Side-chain swaps in a minibinder against a phage tail assembly chaperone

The target is a tail assembly chaperone, or possibly one domain of it, from an unclassified member of the Caudoviricetes. Its sequence is: MSDMKDFFTRSQANEGRRVPLGLPDGTPTEHWLHIIGLDSDRFRRANFNYSKRLRELQDMETPEQKVEKGEELLRELQAHLVTSWSFDTECTVENVAQFFKEAPHIASMVDTLAGNRKFFATASMSGSPSTPKRSSNSAKGRKGRK

The site is largely helical, a stretch of leucine and aromatic side chains bordered by charged ones. A minibinder of 76 residues meets it mainly through its second and third helices, starting from this sequence: MEEEIEELMEALEKGSFFSALKIILKLIVKLEEDAGDDEDKKKIWDNLIDLTDYFFQYYRYNRKDNDDDFDFFDAD

Structure prediction before any mutation:
Amino acid sequence: MSDMKDFFTRSQANEGRRVPLGLPDGTPTEHWLHIIGLDSDRFRRANFNYSKRLRELQDMETPEQKVEKGEELLRELQAHLVTSWSFDTECTVENVAQFFKEAPHIASMVDTLAGNRKFFATASMSGSPSTPKRSSNSAKGRKGRK
Amino acid sequence: MEEEIEELMEALEKGSFFSALKIILKLIVKLEEDAGDDEDKKKIWDNLIDLTDYFFQYYRYNRKDNDDDFDFFDAD
Repeated sequence: MSDMKDFFTRSQANEGRRVPLGLPDGTPTEHWLHIIGLDSDRFRRANFNYSKRLRELQDMETPEQKVEKGEELLRELQAHLVTSWSFDTECTVENVAQFFKEAPHIASMVDTLAGNRKFFATASMSGSPSTPKRSSNSAKGRKGRK
Repeated sequence: MEEEIEELMEALEKGSFFSALKIILKLIVKLEEDAGDDEDKKKIWDNLIDLTDYFFQYYRYNRKDNDDDFDFFDAD
């Protein structure tokens, strides 16, 4: 059954969702990120600030400097998508951006998830239906899940 | 140039928006480098800024969902 809240993509993006982290070889870990969506208020504000900072790069002396700094700013923008994490290091934009620089497979995962509204759809009972009830009924093309 | 555009198209189709913006940044810097005068350089840079303001709005609404990306979490 659909409810009005099922259409609230901004609220769903603001609430965000926890995602577990695996090592590059696929081994699961106890670590996680809490990711918010591109519709979120935090990301929309960060995007506005990023656009203003791009104007400041125009006067840099070389194309290489512009690209290097622009990519750095883009990692910082992406880092606003992570509001908390399991690591002992403080979850700041600076620390998350550095983590993305060193762990590109995780940055890539966050890139694709943050723009996927289905990932944040809490009214579809995205909480964690895939395991306890699941082996029963969570996959698509089966039963009406939800 | 043609390769970069192809890469951009792939990133957009995959829903890799930050990868797409990285490619756009490189293309804009290259176009600005090749521009003949400062007025054209400024216009090119202004277009980049306008694009980043609207990029996530338009592509969020018009992006074709990719089931493979979503299946990442169903496999958990």

All structures and binding outcomes here are computed predictions, and none is measured. In the starting model, binder Phe18 lies among target Phe43, Leu77 and Leu81, while the neighbouring binder backbone hydrogen-bonds to target Asp111. The third helix runs from binder Trp45, beside target Leu57, to binder Arg60, paired with target Asp39. Each design is made from, and compared with, the best sequence so far, called the parent sequence.

The first design carries F17Y, and predicted binding improves. Binder Phe17 rests against target Leu38 and Gly115, whereas Tyr17 rests against Leu38 and Phe43 and hydrogen-bonds to Asn47, keeping the backbone bond to Asp111. The hydroxyl probably helps by finding a polar partner without sacrificing aromatic packing, although contacts also shift elsewhere. The swap is carried forward.

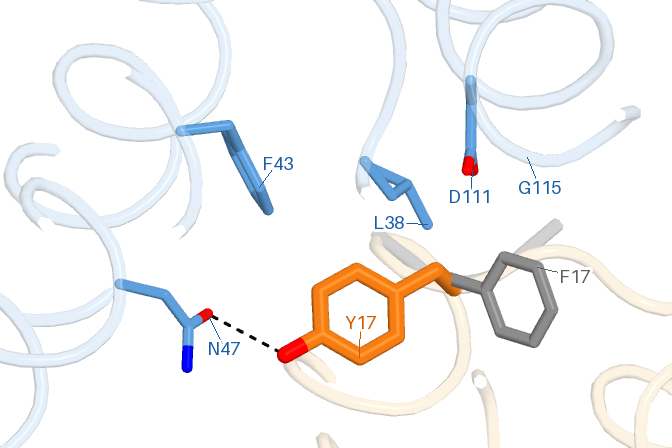
F17Y, with the old side chain in gray, the new one in orange, and target Leu38, Phe43, Asn47, Asp111 and Gly115 in blue. The close-ups each come from a single predicted structure, whose polar contacts are dashed; the text counts only contacts that most of the models share.

What R60Q does to modelled binding is leave it about as it is. Binder Arg60 forms a salt bridge with target Asp39 but sits near the like charges of Arg44 and Arg117. Glutamine hydrogen-bonds to Asp39 and the Leu38 backbone instead, so lost attraction may be balanced by relief from repulsion. The parent sequence keeps arginine.

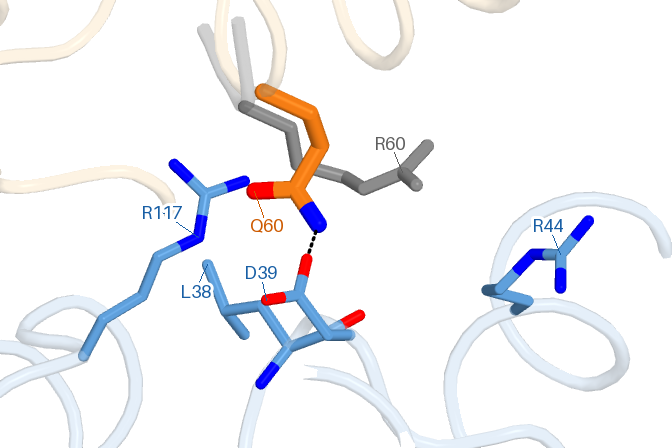
R60Q beside target Leu38, Asp39, Arg44 and Arg117.

After D71V, the predicted interface is plausibly as stable as before. Neither aspartate nor valine makes a lasting target contact from this position in the binder's fourth helix, which may explain the indifference. The swap is not kept.

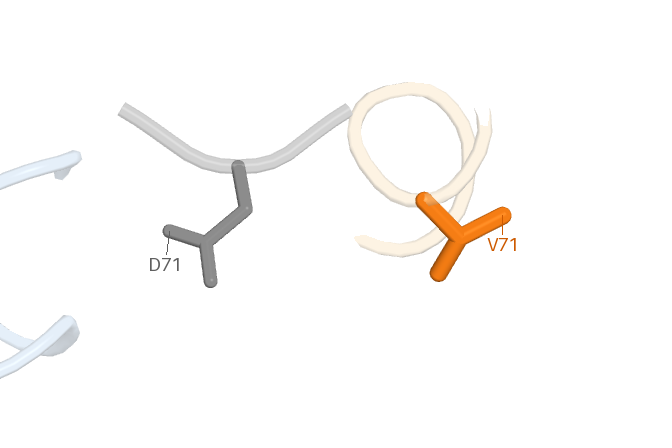
D71V, with the old binder laid onto the new pose and no target residue near enough to draw.

Swapping in L48G and I49A is expected to make a stronger binder. In the third helix, Leu48 leans on target Leu54, which Gly48 only grazes; Ile49 touches target Ser51 and Arg55, and Ala49 retains only Arg55. Elsewhere, binder Asp50 gains a salt bridge to target Arg55, binder Leu21 reaches target Tyr50, and binder Ser16 bonds to target Asp111 as binder Ser19 lets go. Smaller side chains may let the helices settle differently, but neither swap can be credited alone. Both enter the parent sequence.

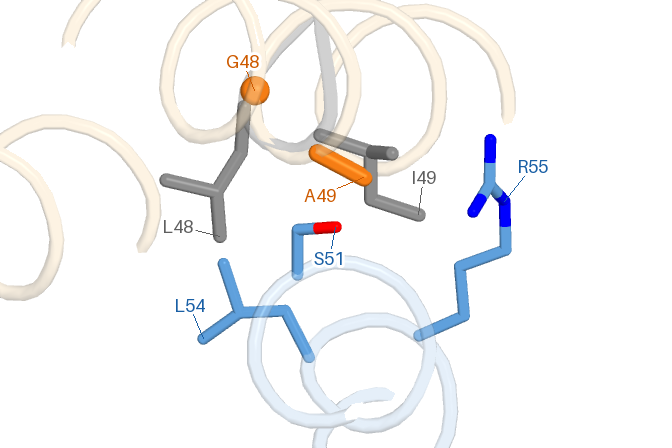
L48G and I49A with target Ser51, Leu54 and Arg55.

With the parent sequence as the baseline, F56H with R60V lowers predicted affinity. Binder Phe56 lies against target Leu38, Phe43, Arg44 and Asn47; histidine keeps the packing with Phe43 and Arg44 and bonds to the Leu38 backbone. Binder Val60 touches target Asp39 but cannot pair with its charge, and the backbone bond to target Arg117 disappears. Either change could be responsible, and both are dropped.

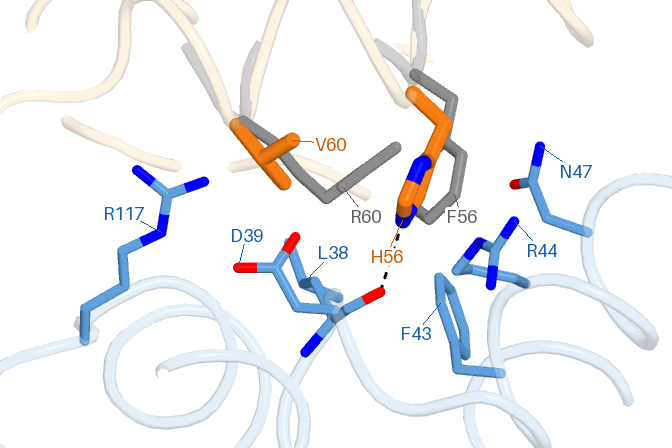
F56H and R60V among target Leu38, Asp39, Phe43, Arg44, Asn47 and Arg117.

The next design combines D46Q and R60Y, and computed binding deteriorates. The salt bridge from binder Asp46 to target Arg55 becomes a hydrogen bond, while binder Tyr60 merely rests against target Asp39. Giving up charge pairing at both places is a likely cost, though the shares cannot be separated. The parent sequence stands.

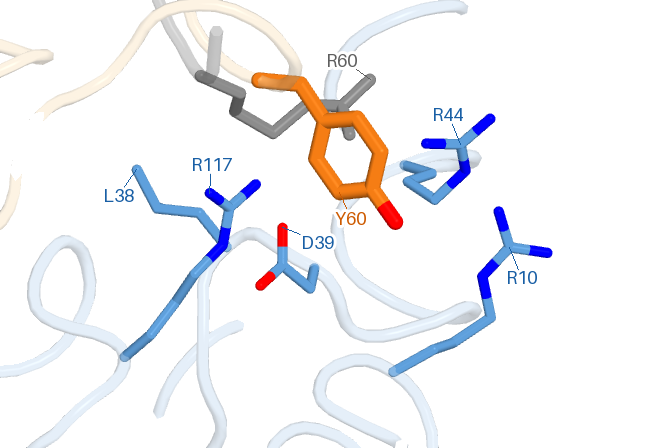
R60Y with target Arg10, Leu38, Asp39, Arg44 and Arg117.

Together, K26R and T52V leave predicted binding much as it is. Binder Arg26 preserves the salt bridge to target Glu71, though not lysine's contact with Val67. Binder Val52, similar in shape to threonine, covers the same target residues, Tyr50, Ser51 and Leu54. These conservative swaps seem to maintain the existing fit, and neither is retained.

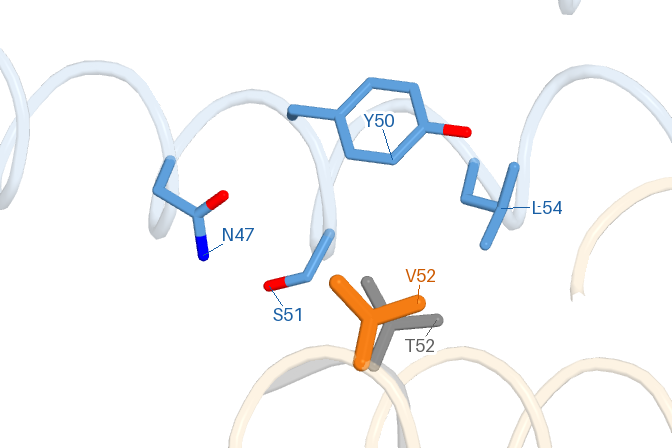
T52V against target Asn47, Tyr50, Ser51 and Leu54.

The modelled interface after L21D is plausibly less stable. Binder Leu21, in the second helix, sits against target Tyr50 and Leu74, whereas aspartate reaches only Leu74, and packing is lost elsewhere too. A carboxylate probably pays for shedding water in these nonpolar surroundings without finding a compensating charge. Leucine stays.

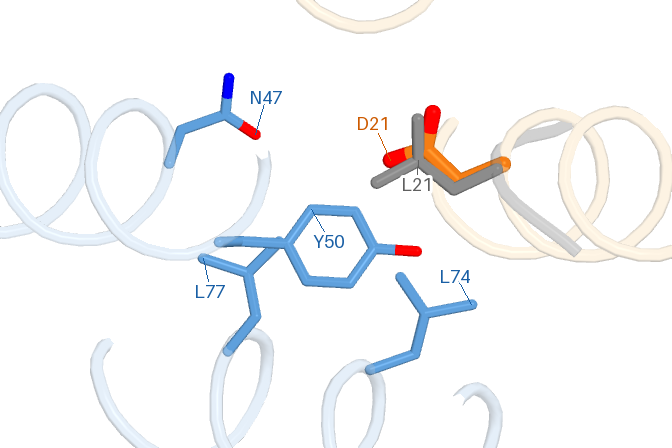
L21D near target Asn47, Tyr50, Leu74 and Leu77.

Swapping in L21Y and L25K is predicted to give a far weaker binder. In the parent sequence, Leu21 meets target Tyr50 and Leu74, and Leu25 lies over target Gly70. The new design cannot be placed reliably on the target, so its contacts offer no explanation. A bulkier ring and a new charge may disrupt a close nonpolar fit, and the pair is discarded.

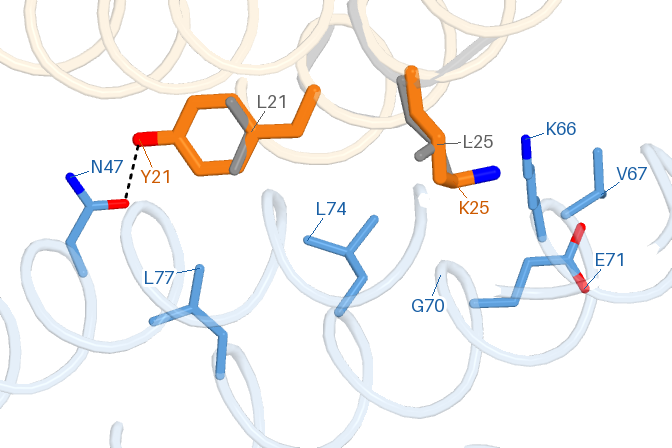
L21Y and L25K, with target residues including Val67, Gly70, Glu71 and Leu74.

Relative to the parent sequence, E32D with E33R keeps computed affinity near baseline. Binder Asp32, although shorter than glutamate, still pairs with target Lys66, and binder Arg33 touches target Pro63 as Glu33 does. This end of the second helix appears tolerant, even of a charge reversal at position 33. Neither swap is adopted.

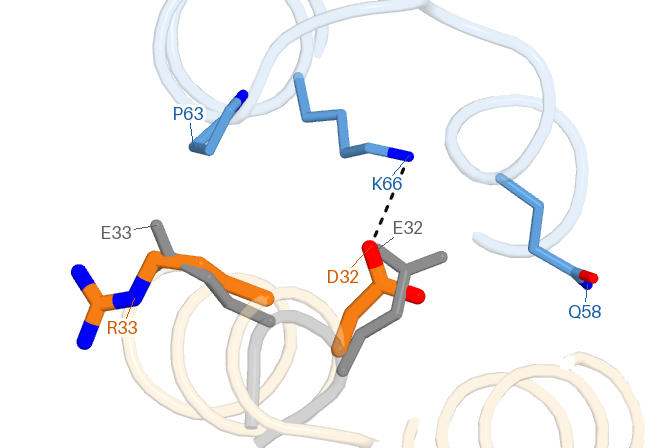
E32D and E33R with target Gln58, Pro63 and Lys66.

For the design carrying K22H and R60Y, predicted binding deteriorates. Binder Lys22 hardly reaches target Leu74, while histidine contacts it and hydrogen-bonds to target Glu71. Binder Tyr60, however, keeps only the contact with target Leu38, losing the links to Asp39 and Arg117. Both designs containing R60Y fare worse, which casts suspicion on tyrosine without isolating it. The parent sequence is unchanged.

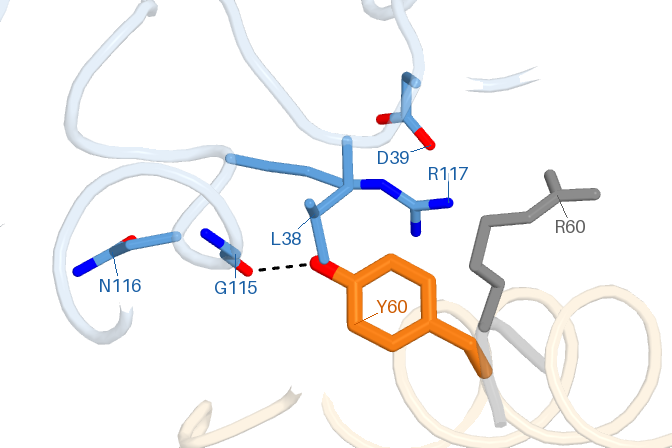
R60Y beside target Leu38, Asp39, Gly115, Asn116 and Arg117.

The effect of S19L and L25I is to leave modelled binding about where it is. Binder Leu19 bonds to target Asp111 through its backbone, where serine makes only marginal contact. Binder Ile25 stays on target Gly70 and adds Leu74, but binder contacts with target Tyr50 and Val67 fall away. Gains and losses may cancel, and the swaps are set aside.

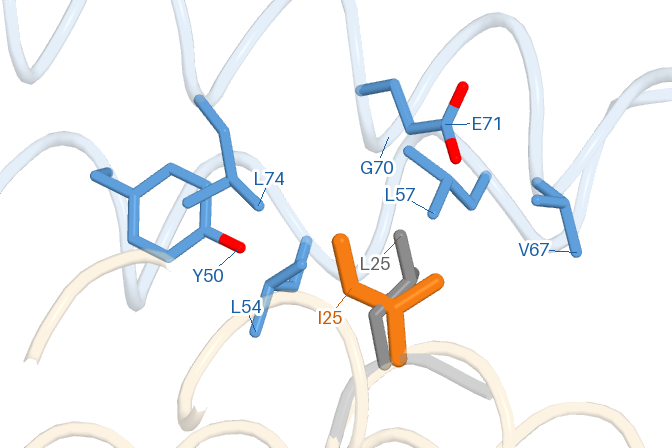
L25I among target residues including Tyr50, Val67, Gly70 and Leu74.

With F56Y and D74P, the computed interface is plausibly as stable as before. Binder Tyr56 retains the packing of phenylalanine and adds a hydrogen bond to the backbone of target Leu38, while binder loop position 74 has no persistent contact in either form. The added bond may only repay the cost of taking a hydroxyl out of water. Neither swap is kept.

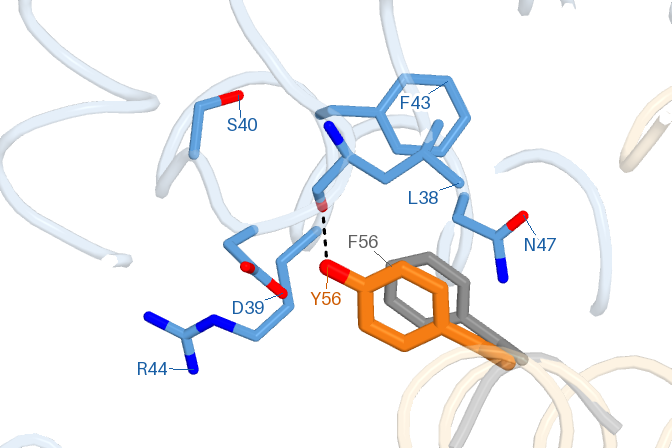
F56Y with target Leu38, Asp39, Ser40, Phe43, Arg44 and Asn47.

Swapping in E32D alone is expected to leave a roughly equal binder. The salt bridge to target Lys66 again survives, suggesting that either acidic side chain is long enough. Binder Val29 and Trp45 gain contact with that lysine, while binder Ala49 and Asp50 lose target Arg55. The parent sequence keeps glutamate.

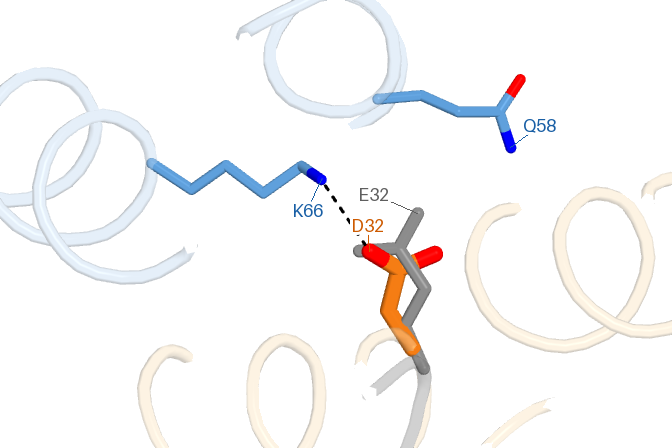
E32D near target Gln58 and Lys66.

Against the parent sequence, E33A holds predicted affinity at about baseline. Binder Glu33 rests on target Pro63, which alanine scarcely reaches, so this contact probably contributes little. The swap is not carried forward.

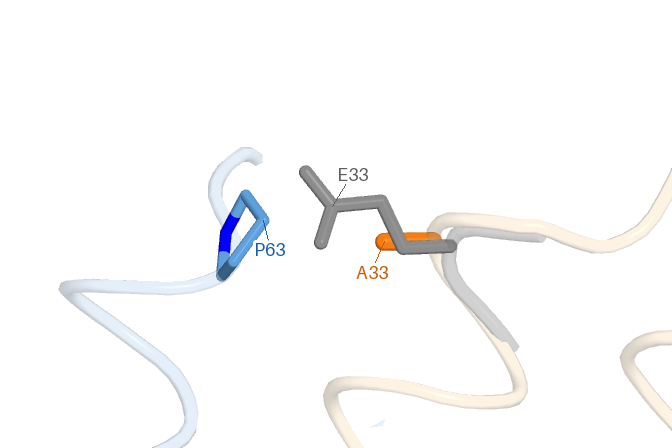
E33A beside target Pro63.

In the design with V29I and D74T, predicted binding persists essentially unchanged. Binder Ile29 keeps valine's contacts with target Pro63 and Val67 and adds Lys66, while binder Lys26 loses target Val67, perhaps an even trade. Binder Thr74, like aspartate, finds no regular partner. Neither swap is retained.

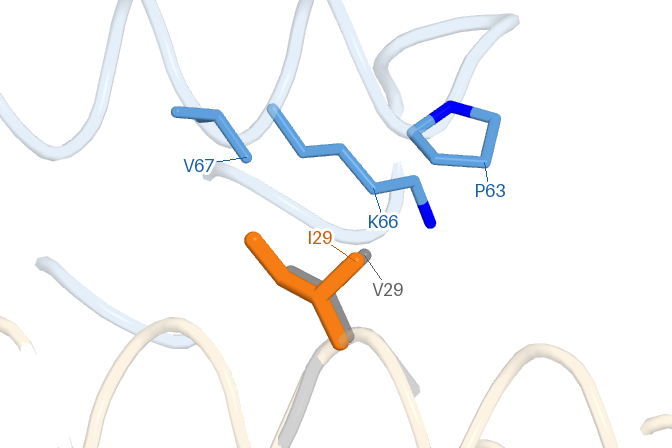
V29I with target Pro63, Lys66 and Val67.

The best design overall carries F17Y, L48G and I49A, and is predicted to bind far better than the starting design. Its sequence is: MEEEIEELMEALEKGSYFSALKIILKLIVKLEEDAGDDEDKKKIWDNGADLTDYFFQYYRYNRKDNDDDFDFFDAD

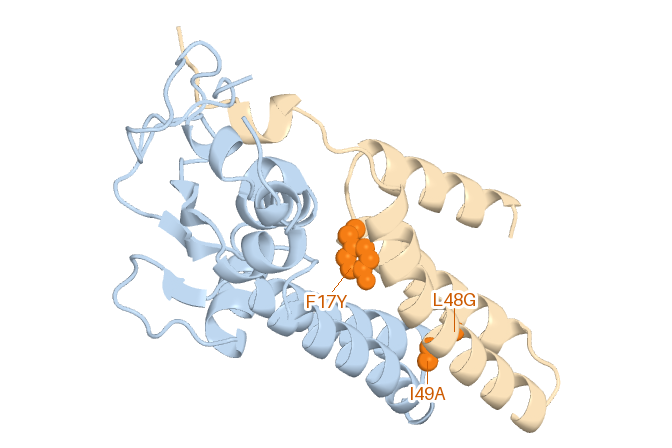
The whole final complex, with the target in pale blue, the binder in pale orange and the side chains that differ from the start as orange spheres.

The predictions favor a binder with an aromatic and aliphatic core. Binder Tyr17, Phe18 and Phe56 gather around target Phe43, with the Tyr17 hydroxyl reaching target Asn47 and the start of the second helix hydrogen-bonding to target Asp111. Position 56 accepts phenylalanine or tyrosine. Leucine suits position 21, against target Tyr50 and Leu74, and leucine or isoleucine suits position 25, over target Gly70. Small residues at binder positions 48 and 49 are favored as a pair. Binder Phe18 and Trp45 are well packed in the model, although no swap tests them.

Around this core, the favored design pairs binder Lys26 with target Glu71, an acid at position 32 with target Lys66, and binder Asp46 and Asp50 with target Arg55. Position 60 appears to need a polar partner for target Asp39, either arginine or glutamine, whereas binder positions 33, 71 and 74 tolerate the swaps tried. The predictions argue against aspartate at position 21 and especially against tyrosine there combined with lysine at 25. Less certainly, because those swaps never occur alone, they also disfavor valine or tyrosine at position 60.